# Side-chain swaps in an antibody Fv against Protein yippee-like

The target was Protein yippee-like from Ecytonucleospora hepatopenaei.

Target sequence: MDSFVIQCNSCNNIVGDSNALVNEFEDFFILKTINDTIKIKIDKDNIKTKKAIEIDDAVTNNLSCECLLNVGVYLKTAPSELNGCSGCFIIIKKFTHTYSLNKMHENKKIKTISDLQKDVENIKNVLSKIL

Starting Fv, with each chain numbered sequentially: VH: DVQLQESGPSLVKPSQTLSLTCSVTGDSISNGLGSWIRKFPGNRLEYMGYVLKDGITDYNPSLKSRISITRDTSKNQYYLDLNSVTTEDTATYYCANVLGIYWGQGTLVTVSA VL: DIVLTQSPATLSVTPGNSVSLSCRASQSVGEYLHWYQQKSHESPRLLIKFASESLSGIPSRFSGSGSGTDFTLSINSVETEDFGMYFCQQNIGNLPTFGGGTKLEIK

Predicted starting complex, target first:
């Protein structure tokens, strides 16, 4: 399986990774765990509050990156369509992006210096947020 | 540190397109969300919209028909195009990063015949 | 759209006194309410995020409270450097809106 990190599409803070992946849909991931440091938080007020994604017959709490972006919801009570996913996290693909940790041998394309600088900067950013 | 700087014309005629550039510098990843906010005379702030790292945009509905926000990651720049301006578009325009945590200095644009 | 109503529009205060600025949302924004300060000739600065979380480097005299629809920014013992505009912002749907602002001025 491919290994990847899921990052906030606004500030690149790590939301979670592929090791926690329960399922993947067109518009979102379902993760069993997230990077729940001080950088990603679960909003406490879930009554009458608009949600980042509306899921019928579910009780959810919004997930916020420290950069203010709402990246998904915590599924407090999952609907029957997502049976077994209570306590999981829905991560919205629109507001996140993935960074692959796989080897690059299958994608062996000659990289420009600019491409390599971008790769190095993203790796630095990922490492600074893990450590 | 991340630094943002707006550039573009200070005077634009009605019915023309207002075009601004935001140049971003810093050691951190600066190709995240880029946004434009404006402050009208009288101190009212309006969030205009943003472009995400992958090019997806969201715009203030009141501007949706005439706004475009784009980016050029190779130049580390964001752009604002606002079409068909009127005197009501006179404002100080700010670019911002990370939904408004880091702001540029702002540039006053006057729309006048 | 979620409308944020700030009151009062202008607040005159003698340095050393404490003040509270109000922001009311037209519908619940949970904790997704943030406070900015804009001094004359400066860009806005984020003071408080998520209703009550102070950013690093913000003086402790600034504090935020509230959730849902009613929010307050408190400034304990106002200093002369504090005058300027204060704005609330919500971003529950990731397209923010701002309140109309409160001008804090020295009496």
């Amino acid at each position: 399986m491919d290994s990847f990190v899921i990052q906030c599409n606004s500030c690149n803070n790590i939301v979670g990774d592929s090791n926690a992946l329960v399922n993947e849909f067109e518009d979102f991931f379902i993760l069993k765990t997230i990077n729940d440091t001080i950088k990603i938080k679960i909003d406490k007020d879930n009554i009458k509050t608009k949600k980042a994604i509306e899921i019928d017959d579910a009780v959810t709490n919004n997930l916020s990156c420290e950069c203010l972006l709402n990246v998904g919801v915590y599924l407090k009570t999952a609907p029957s369509e997502l049976n077994g996913c209570s306590g999981c996290f829905i991560i919205i693909k629109k507001f996140t992006h993935t960074y692959s940790l796989n080897k690059m041998h299958e994608n062996k394309k000659i990289k420009t210096i600019s491409d390599l600088q971008k790769d190095v900067e993203n790796i630095k950013n990922v490492l600074s947020k893990i450590l | 540190d991340v630094q943002l700087q707006e550039s573009g014309p200070s005077l634009v005629k009605p019915s023309q397109t207002l075009s601004l550039t935001c140049s971003v510098t810093g050691d951190s990843i600066s190709n995240g969300l880029g946004s434009w906010i404006r402050k009208f005379p009288g101190n009212r702030l309006e969030y205009m919209g943003y472009v995400l790292k992958d090019g997806i945009t969201d715009y203030n509905p009141s501007l949706k028909s005439r706004i475009s926000i784009t980016r050029d990651t190779s130049k580390n720049q964001y752009y604002l195009d606002l079409n068909s301006v009127t005197t009501e578009d006179t404002a100080t325009y700010y670019c911002a990063n990370v939904l408004g945590i880091y702001w540029g200095q702002g540039t006053l644009v006057t729309v006048s015949a | 759209d979620i409308v944020l109503t700030q009151s009062p529009a202008t607040l005159s205060v003698t340095p050393g006194n404490s003040v509270s600025l109000s922001c009311r949302a037209s519908q619940s924004v949970g904790e997704y309410l943030h406070w900015y300060q804009q001094k004359s000739h400066e860009s806005p600065r984020l003071l408080i995020k998520f209703a009550s979380e102070s950013l690093s480097g913000i003086p402790s005299r600034f504090s935020g409270s509230g959730s849902g629809t009613d929010f307050t920014l408190s400034i304990n013992s106002v200093e002369t450097e504090d005058f300027g505009m204060y704005f609330c912002q919500q971003n529950i749907g990731n397209l923010p809106t701002f309140g109309g602002g409160t001008k804090l001025e020295i009496k």

All structures and effects on binding described here were computed rather than measured.

## Round 1: heavy I101G

With heavy I101G, predicted affinity held steady. In CDR-H3, the isoleucine had rested against target C67 and L68, whereas glycine, lacking a side chain, made no lasting contact. The salt bridge from heavy D58 to target K94 also disappeared, while light I92 and N94 gained hydrogen bonds to target N62 and N70. These gains may have offset the losses, or the isoleucine may have contributed little. The starting design remained the current lead.

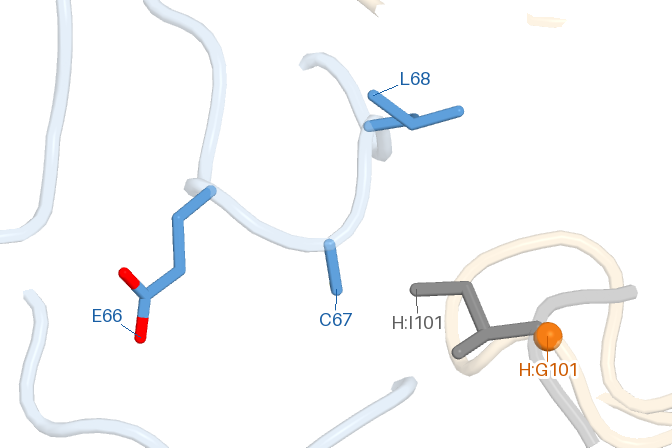
Heavy I101G is shown near target E66, C67 and L68, with the old side chain gray, the new residue orange and target residues blue. The close-ups each come from a single predicted structure, whose polar contacts are dashed; the text counts only contacts that most of the models share.

## Round 2: heavy L52Y/D54Y and light S28G

In this variant, modelled recognition of the target was far poorer. In CDR-H2, heavy L52 had lain against target N9 and F95, and heavy D54 had grazed N9. Light S28, in CDR-L1, had touched target K48 and hydrogen-bonded to T49.

The variant could not be placed reliably on the target, so its contacts were unknown. The tyrosines may have crowded the surface around target N9, and glycine removed a hydrogen-bonding hydroxyl, but no single swap could be blamed. All were dropped.

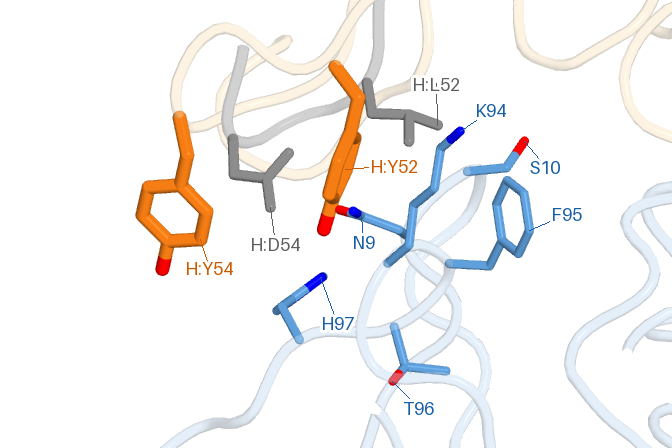
Heavy L52Y/D54Y is laid onto the earlier design's pose, near target N9, S10, K94, F95 and H97.

## Round 3: heavy D27H

The heavy D27H variant was predicted to bind worse. Neither aspartate nor histidine at this CDR-H1 position kept a contact with the target. Elsewhere, heavy I101 came away from target L68, light Y32 left S64, and light S28 traded K48 for I47. The swap removed a negative charge, but the contacts offered no direct explanation for the decline. The current lead was unchanged.

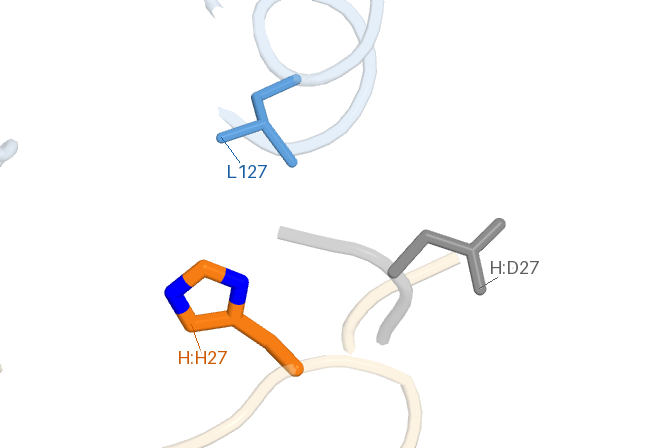
Heavy D27H is shown with target L127, with the old binder laid onto the new pose.

## Round 4: heavy L99S and light G93D

With heavy L99S and light G93D together, predicted affinity rose. In CDR-H3, heavy L99 had covered target L68 and L69, and the smaller serine kept only L68. In CDR-L3, light G93 had made no lasting contact, while the aspartate brushed target K51 and N70.

Heavy Y50 settled against target F95, heavy N31 reached H97, and light Y32 gained a hydrogen bond to the K41 backbone, although the heavy D58 salt bridge to K94 was lost. The aspartate plausibly suited the lysine-rich target loop, and the serine may have let CDR-H3 sit differently. Their effects were not separated, and both were carried forward in the new lead.

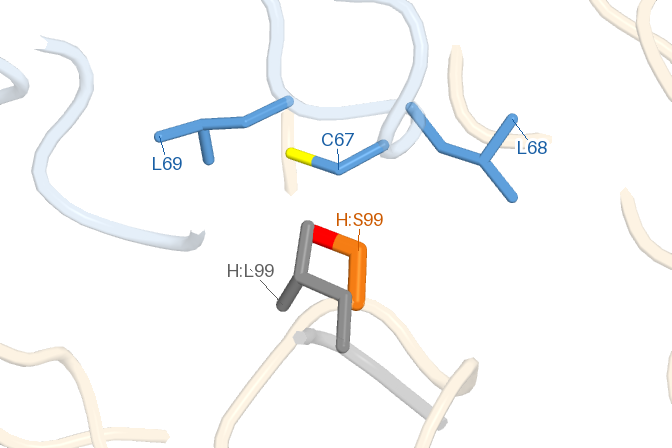
Heavy L99S is shown with target C67, L68 and L69.

## Round 5: light I92L

In the light I92L variant, computed recognition was intact. This CDR-L3 residue hydrogen-bonded through its backbone to target N62 and N70, and leucine preserved those bonds while giving up isoleucine's contact with T49. The main chain therefore seemed to matter more here than the exact shape of the side chain. The current lead kept isoleucine.

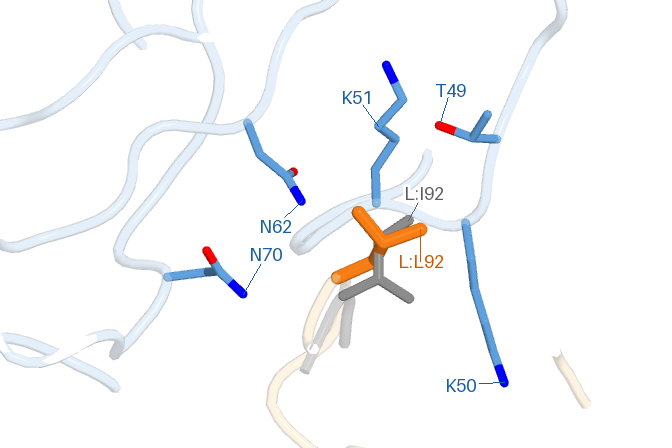
Light I92L is shown among target T49, K50, K51, N62 and N70.

## Round 6: heavy D27V/Y50D

The heavy D27V/Y50D variant was predicted to bind far worse. Heavy D27 had only skimmed target N12, but the ring of heavy Y50, in CDR-H2, had rested on F95. Neither replacement held a contact. Heavy I101 also lost target C67, and light L46 lost L68.

A short, charged aspartate was probably a poor partner for a phenylalanine ring. However, replacing heavy D27 had already been unfavorable in round 3, so either swap could have contributed. Neither was kept.

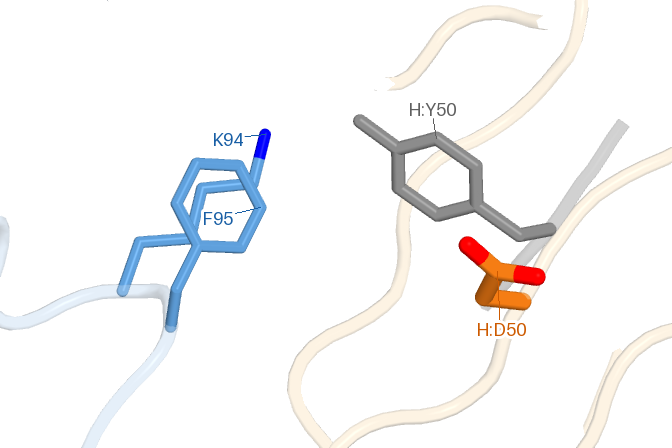
Heavy Y50D is shown beside target K94 and F95.

## Round 7: light N94A

With light N94A, predicted affinity fell sharply. The CDR-L3 asparagine had fitted against target L69, N70 and F95 and hydrogen-bonded to the N70 backbone. Alanine, which is shorter and has no polar side-chain group, kept none of this. Nearby, light I92 lost its backbone hydrogen bond to target N62, suggesting that the asparagine helped seat the whole loop. The current lead retained N94.

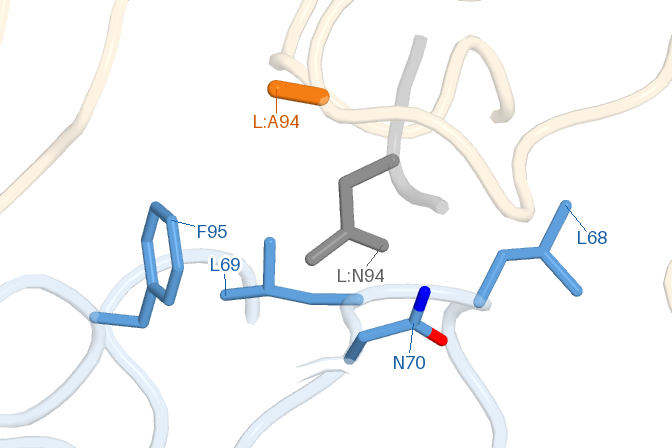
Light N94A is shown with target L68, L69, N70 and F95.

## Round 8: heavy V98H

In the heavy V98H variant, modelled recognition was essentially unchanged. Valine in CDR-H3 had touched target S10, and histidine kept that contact while adding a hydrogen bond to the S10 backbone. Heavy I56 gained target K94, and light L46 lost L68. The new bond brought no net benefit, perhaps because polar groups must give up bound water to pair with each other. The swap was not adopted.

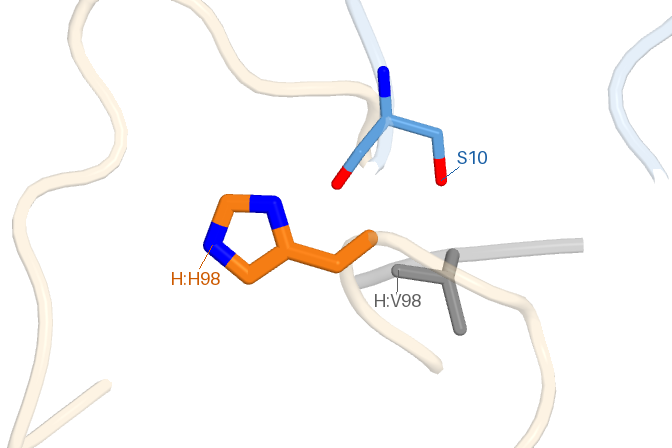
Heavy V98H is shown beside target S10, with the old binder laid onto the new pose.

## Round 9: light N94D

The light N94D variant was predicted to bind far worse. Aspartate is nearly the same shape as asparagine, yet it held none of the contacts with target L69, N70 and F95. Heavy Y50 also left F95, and light Y32 lost hydrogen bonds to the backbones of target K41 and N62.

Asparagine's amide can donate a hydrogen bond to a backbone carbonyl, which neither alanine nor charged aspartate can do with its side chain. That shared lack was a likely reason for both results at this position. The current lead stood.

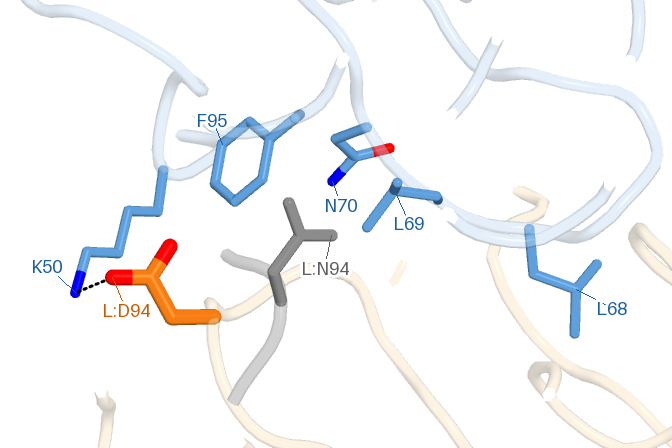
Light N94D is shown with target K50, L68, L69, N70 and F95.

## Round 10: heavy S28D

With heavy S28D, predicted affinity stayed about level. The CDR-H1 serine had made no lasting contact, whereas aspartate formed a salt bridge with K118 on a target helix. The charges were complementary, but such a pair may be worth little if it remains exposed to water. The current lead kept serine.

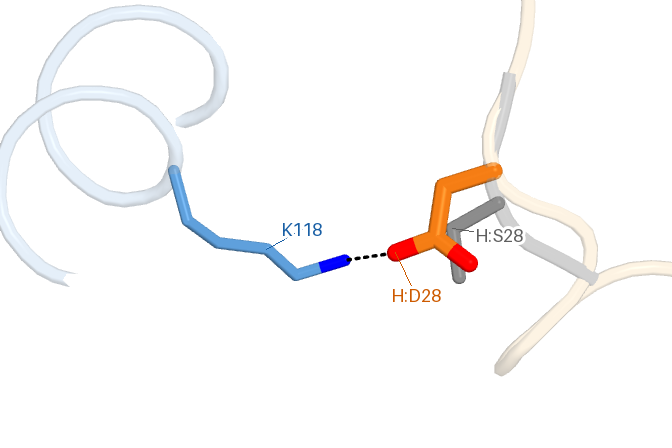
Heavy S28D is shown with target K118.

## Round 11: heavy Y50F/S99Y and light F50I

In this variant, computed recognition was far poorer. Heavy Y50 had contacted target F95, heavy S99 had touched L68, and light F50, in CDR-L2, had spanned K41, S64 and L68. No dependable pose emerged for the variant.

The swaps removed a hydroxyl at heavy 50, added bulk at heavy 99 and replaced a flat ring with a branched chain at light 50. The last two both bordered target L68 and might have spoiled the fit there, but the cause was unresolved. None was carried forward.

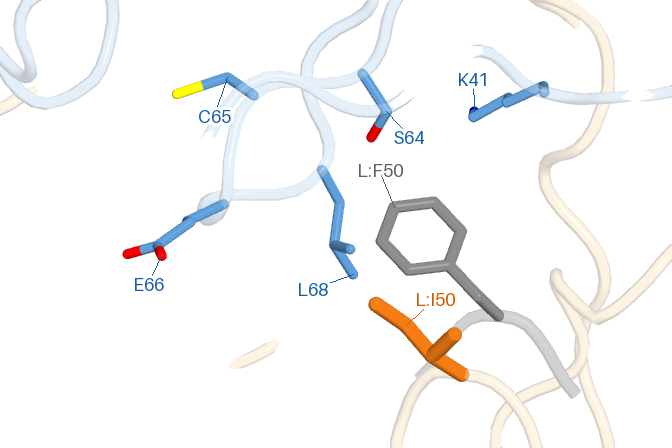
Light F50I is shown with target K41, S64, C65, E66 and L68.

## Round 12: heavy N31I

The heavy N31I variant was predicted to bind better. The CDR-H1 asparagine had touched target H97, while isoleucine made no lasting contact, and the binder shifted on the target. Heavy S99 gained target C67 and light S28 hydrogen-bonded to T49, while heavy Y50 left F95 and heavy I101 left C67.

The benefit appeared to be indirect, perhaps arising from the new pose, and the isoleucine's own contacts did not explain it. This variant became the current lead.

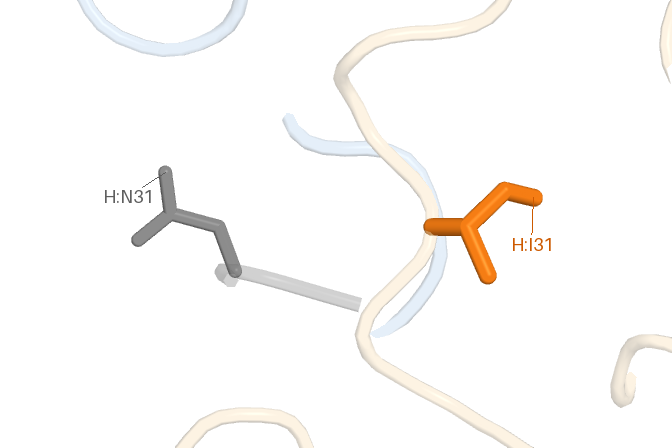
Heavy N31I is shown with the old binder laid onto the new pose and no target residue close enough to be drawn.

## Round 13: light S28E/F50P

With light S28E/F50P, predicted affinity dropped steeply. Light S28 had hydrogen-bonded to target T49, whereas the longer glutamate lay against I47. Light F50 had covered target K41, S64 and L68, but proline only grazed K41. The salt bridge from light E53 to K41 also broke.

Proline offers less surface than phenylalanine and restricts the backbone, so it may have disturbed CDR-L2. That reading fitted round 11, although neither swap here was tested alone. Both were dropped.

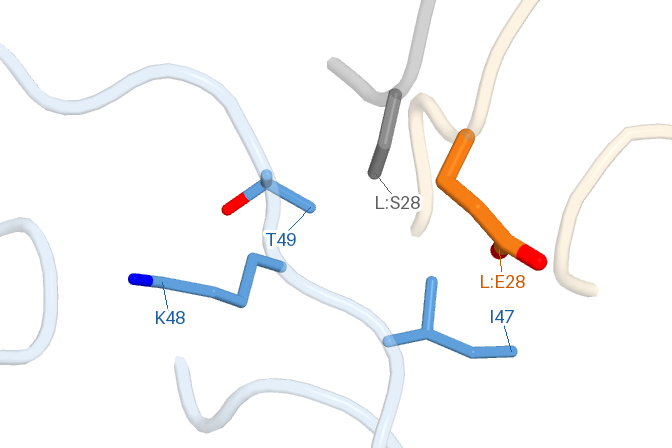
Light S28E is shown with target I47, K48 and T49.

## Round 14: heavy V98Y

In the heavy V98Y variant, modelled recognition was about the same. In the current lead's pose, valine only brushed target S10 and L69, whereas tyrosine lay against L68 and L69. The heavy I29 and G32 backbones gained hydrogen bonds to target N12 and S10, but light S28 lost T49. As with histidine, a larger side chain was tolerated without a net gain, and the swap was not kept.

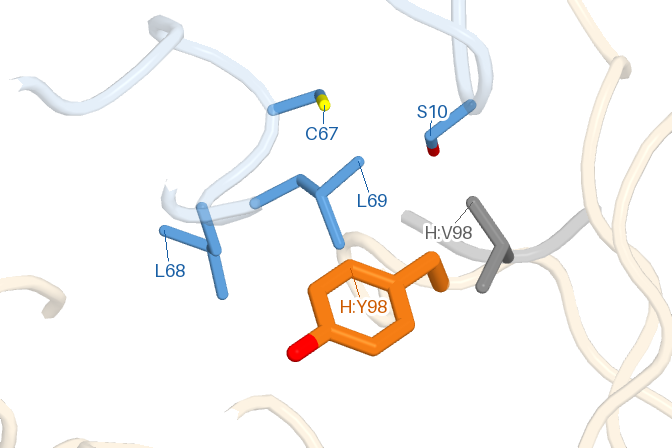
Heavy V98Y is shown with target S10, C67, L68 and L69.

## Round 15: heavy V98L and light Y32N/I92T

This variant was predicted to bind better. Heavy L98 sat against target L69, which valine had only skimmed. In CDR-L1, light Y32 had contacted target K41, N62, S64 and N70 and hydrogen-bonded to the backbones of L63 and S64. Asparagine retained only faint contacts there.

Light T92 kept isoleucine's contact with target K50 and its backbone bond to N70, and added backbone bonds to A52 and N62. Heavy Y50 returned to target F95, and heavy S99 hydrogen-bonded to S10. Smaller residues at light 32 and 92 may have let CDR-L3 settle more snugly, but no swap was isolated. All were carried forward.

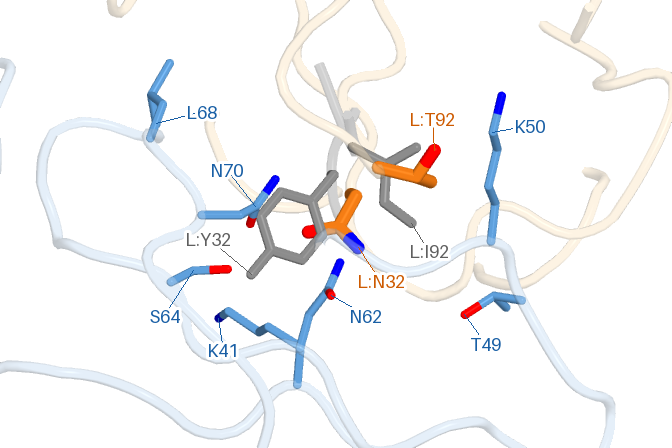
Light Y32N/I92T is shown with target K41, T49, K50, N62, S64, L68 and N70.

## The resulting design

The round 15 variant was the best overall, carrying heavy N31I/V98L/L99S and light Y32N/I92T/G93D. Its interface was modelled with confidence, and it was predicted to bind far better than the starting Fv.

Final sequence: VH: DVQLQESGPSLVKPSQTLSLTCSVTGDSISIGLGSWIRKFPGNRLEYMGYVLKDGITDYNPSLKSRISITRDTSKNQYYLDLNSVTTEDTATYYCANLSGIYWGQGTLVTVSA VL: DIVLTQSPATLSVTPGNSVSLSCRASQSVGENLHWYQQKSHESPRLLIKFASESLSGIPSRFSGSGSGTDFTLSINSVETEDFGMYFCQQNTDNLPTFGGGTKLEIK

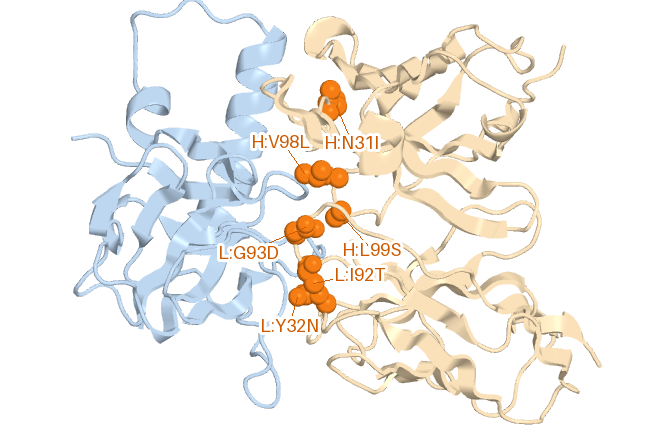
The whole final complex is shown with the target pale blue, the binder pale orange and side chains that differ from the start as orange spheres.

## What the target wants from a binder

The predictions favored a close fit around the target loop from E66 to N70. Light N94 had the clearest support, with a neutral amide bonding to target N70 beside L69 and F95. Light N91 and T92 added hydrogen bonds, largely involving backbone atoms. Light H34, L46, K49 and F50 surrounded target L68, while heavy L98 met L69 and a small, polar heavy S99 bridged S10 and C67.

The favored design also kept aromatic rings at light 50 and heavy 50, although these were only replaced alongside other swaps. Its acidic residues faced lysines, with light E31 and E53 at target K41 and light D93 at K50. Isoleucine was preferred to asparagine at heavy 31, apparently indirectly.

The predictions argued against alanine or aspartate at light 94, histidine at heavy 27 and, less certainly, added bulk at heavy 52, 54 and 99. An extra hydrogen bond at heavy 98 or salt bridge at heavy 28 was not enough to raise predicted affinity.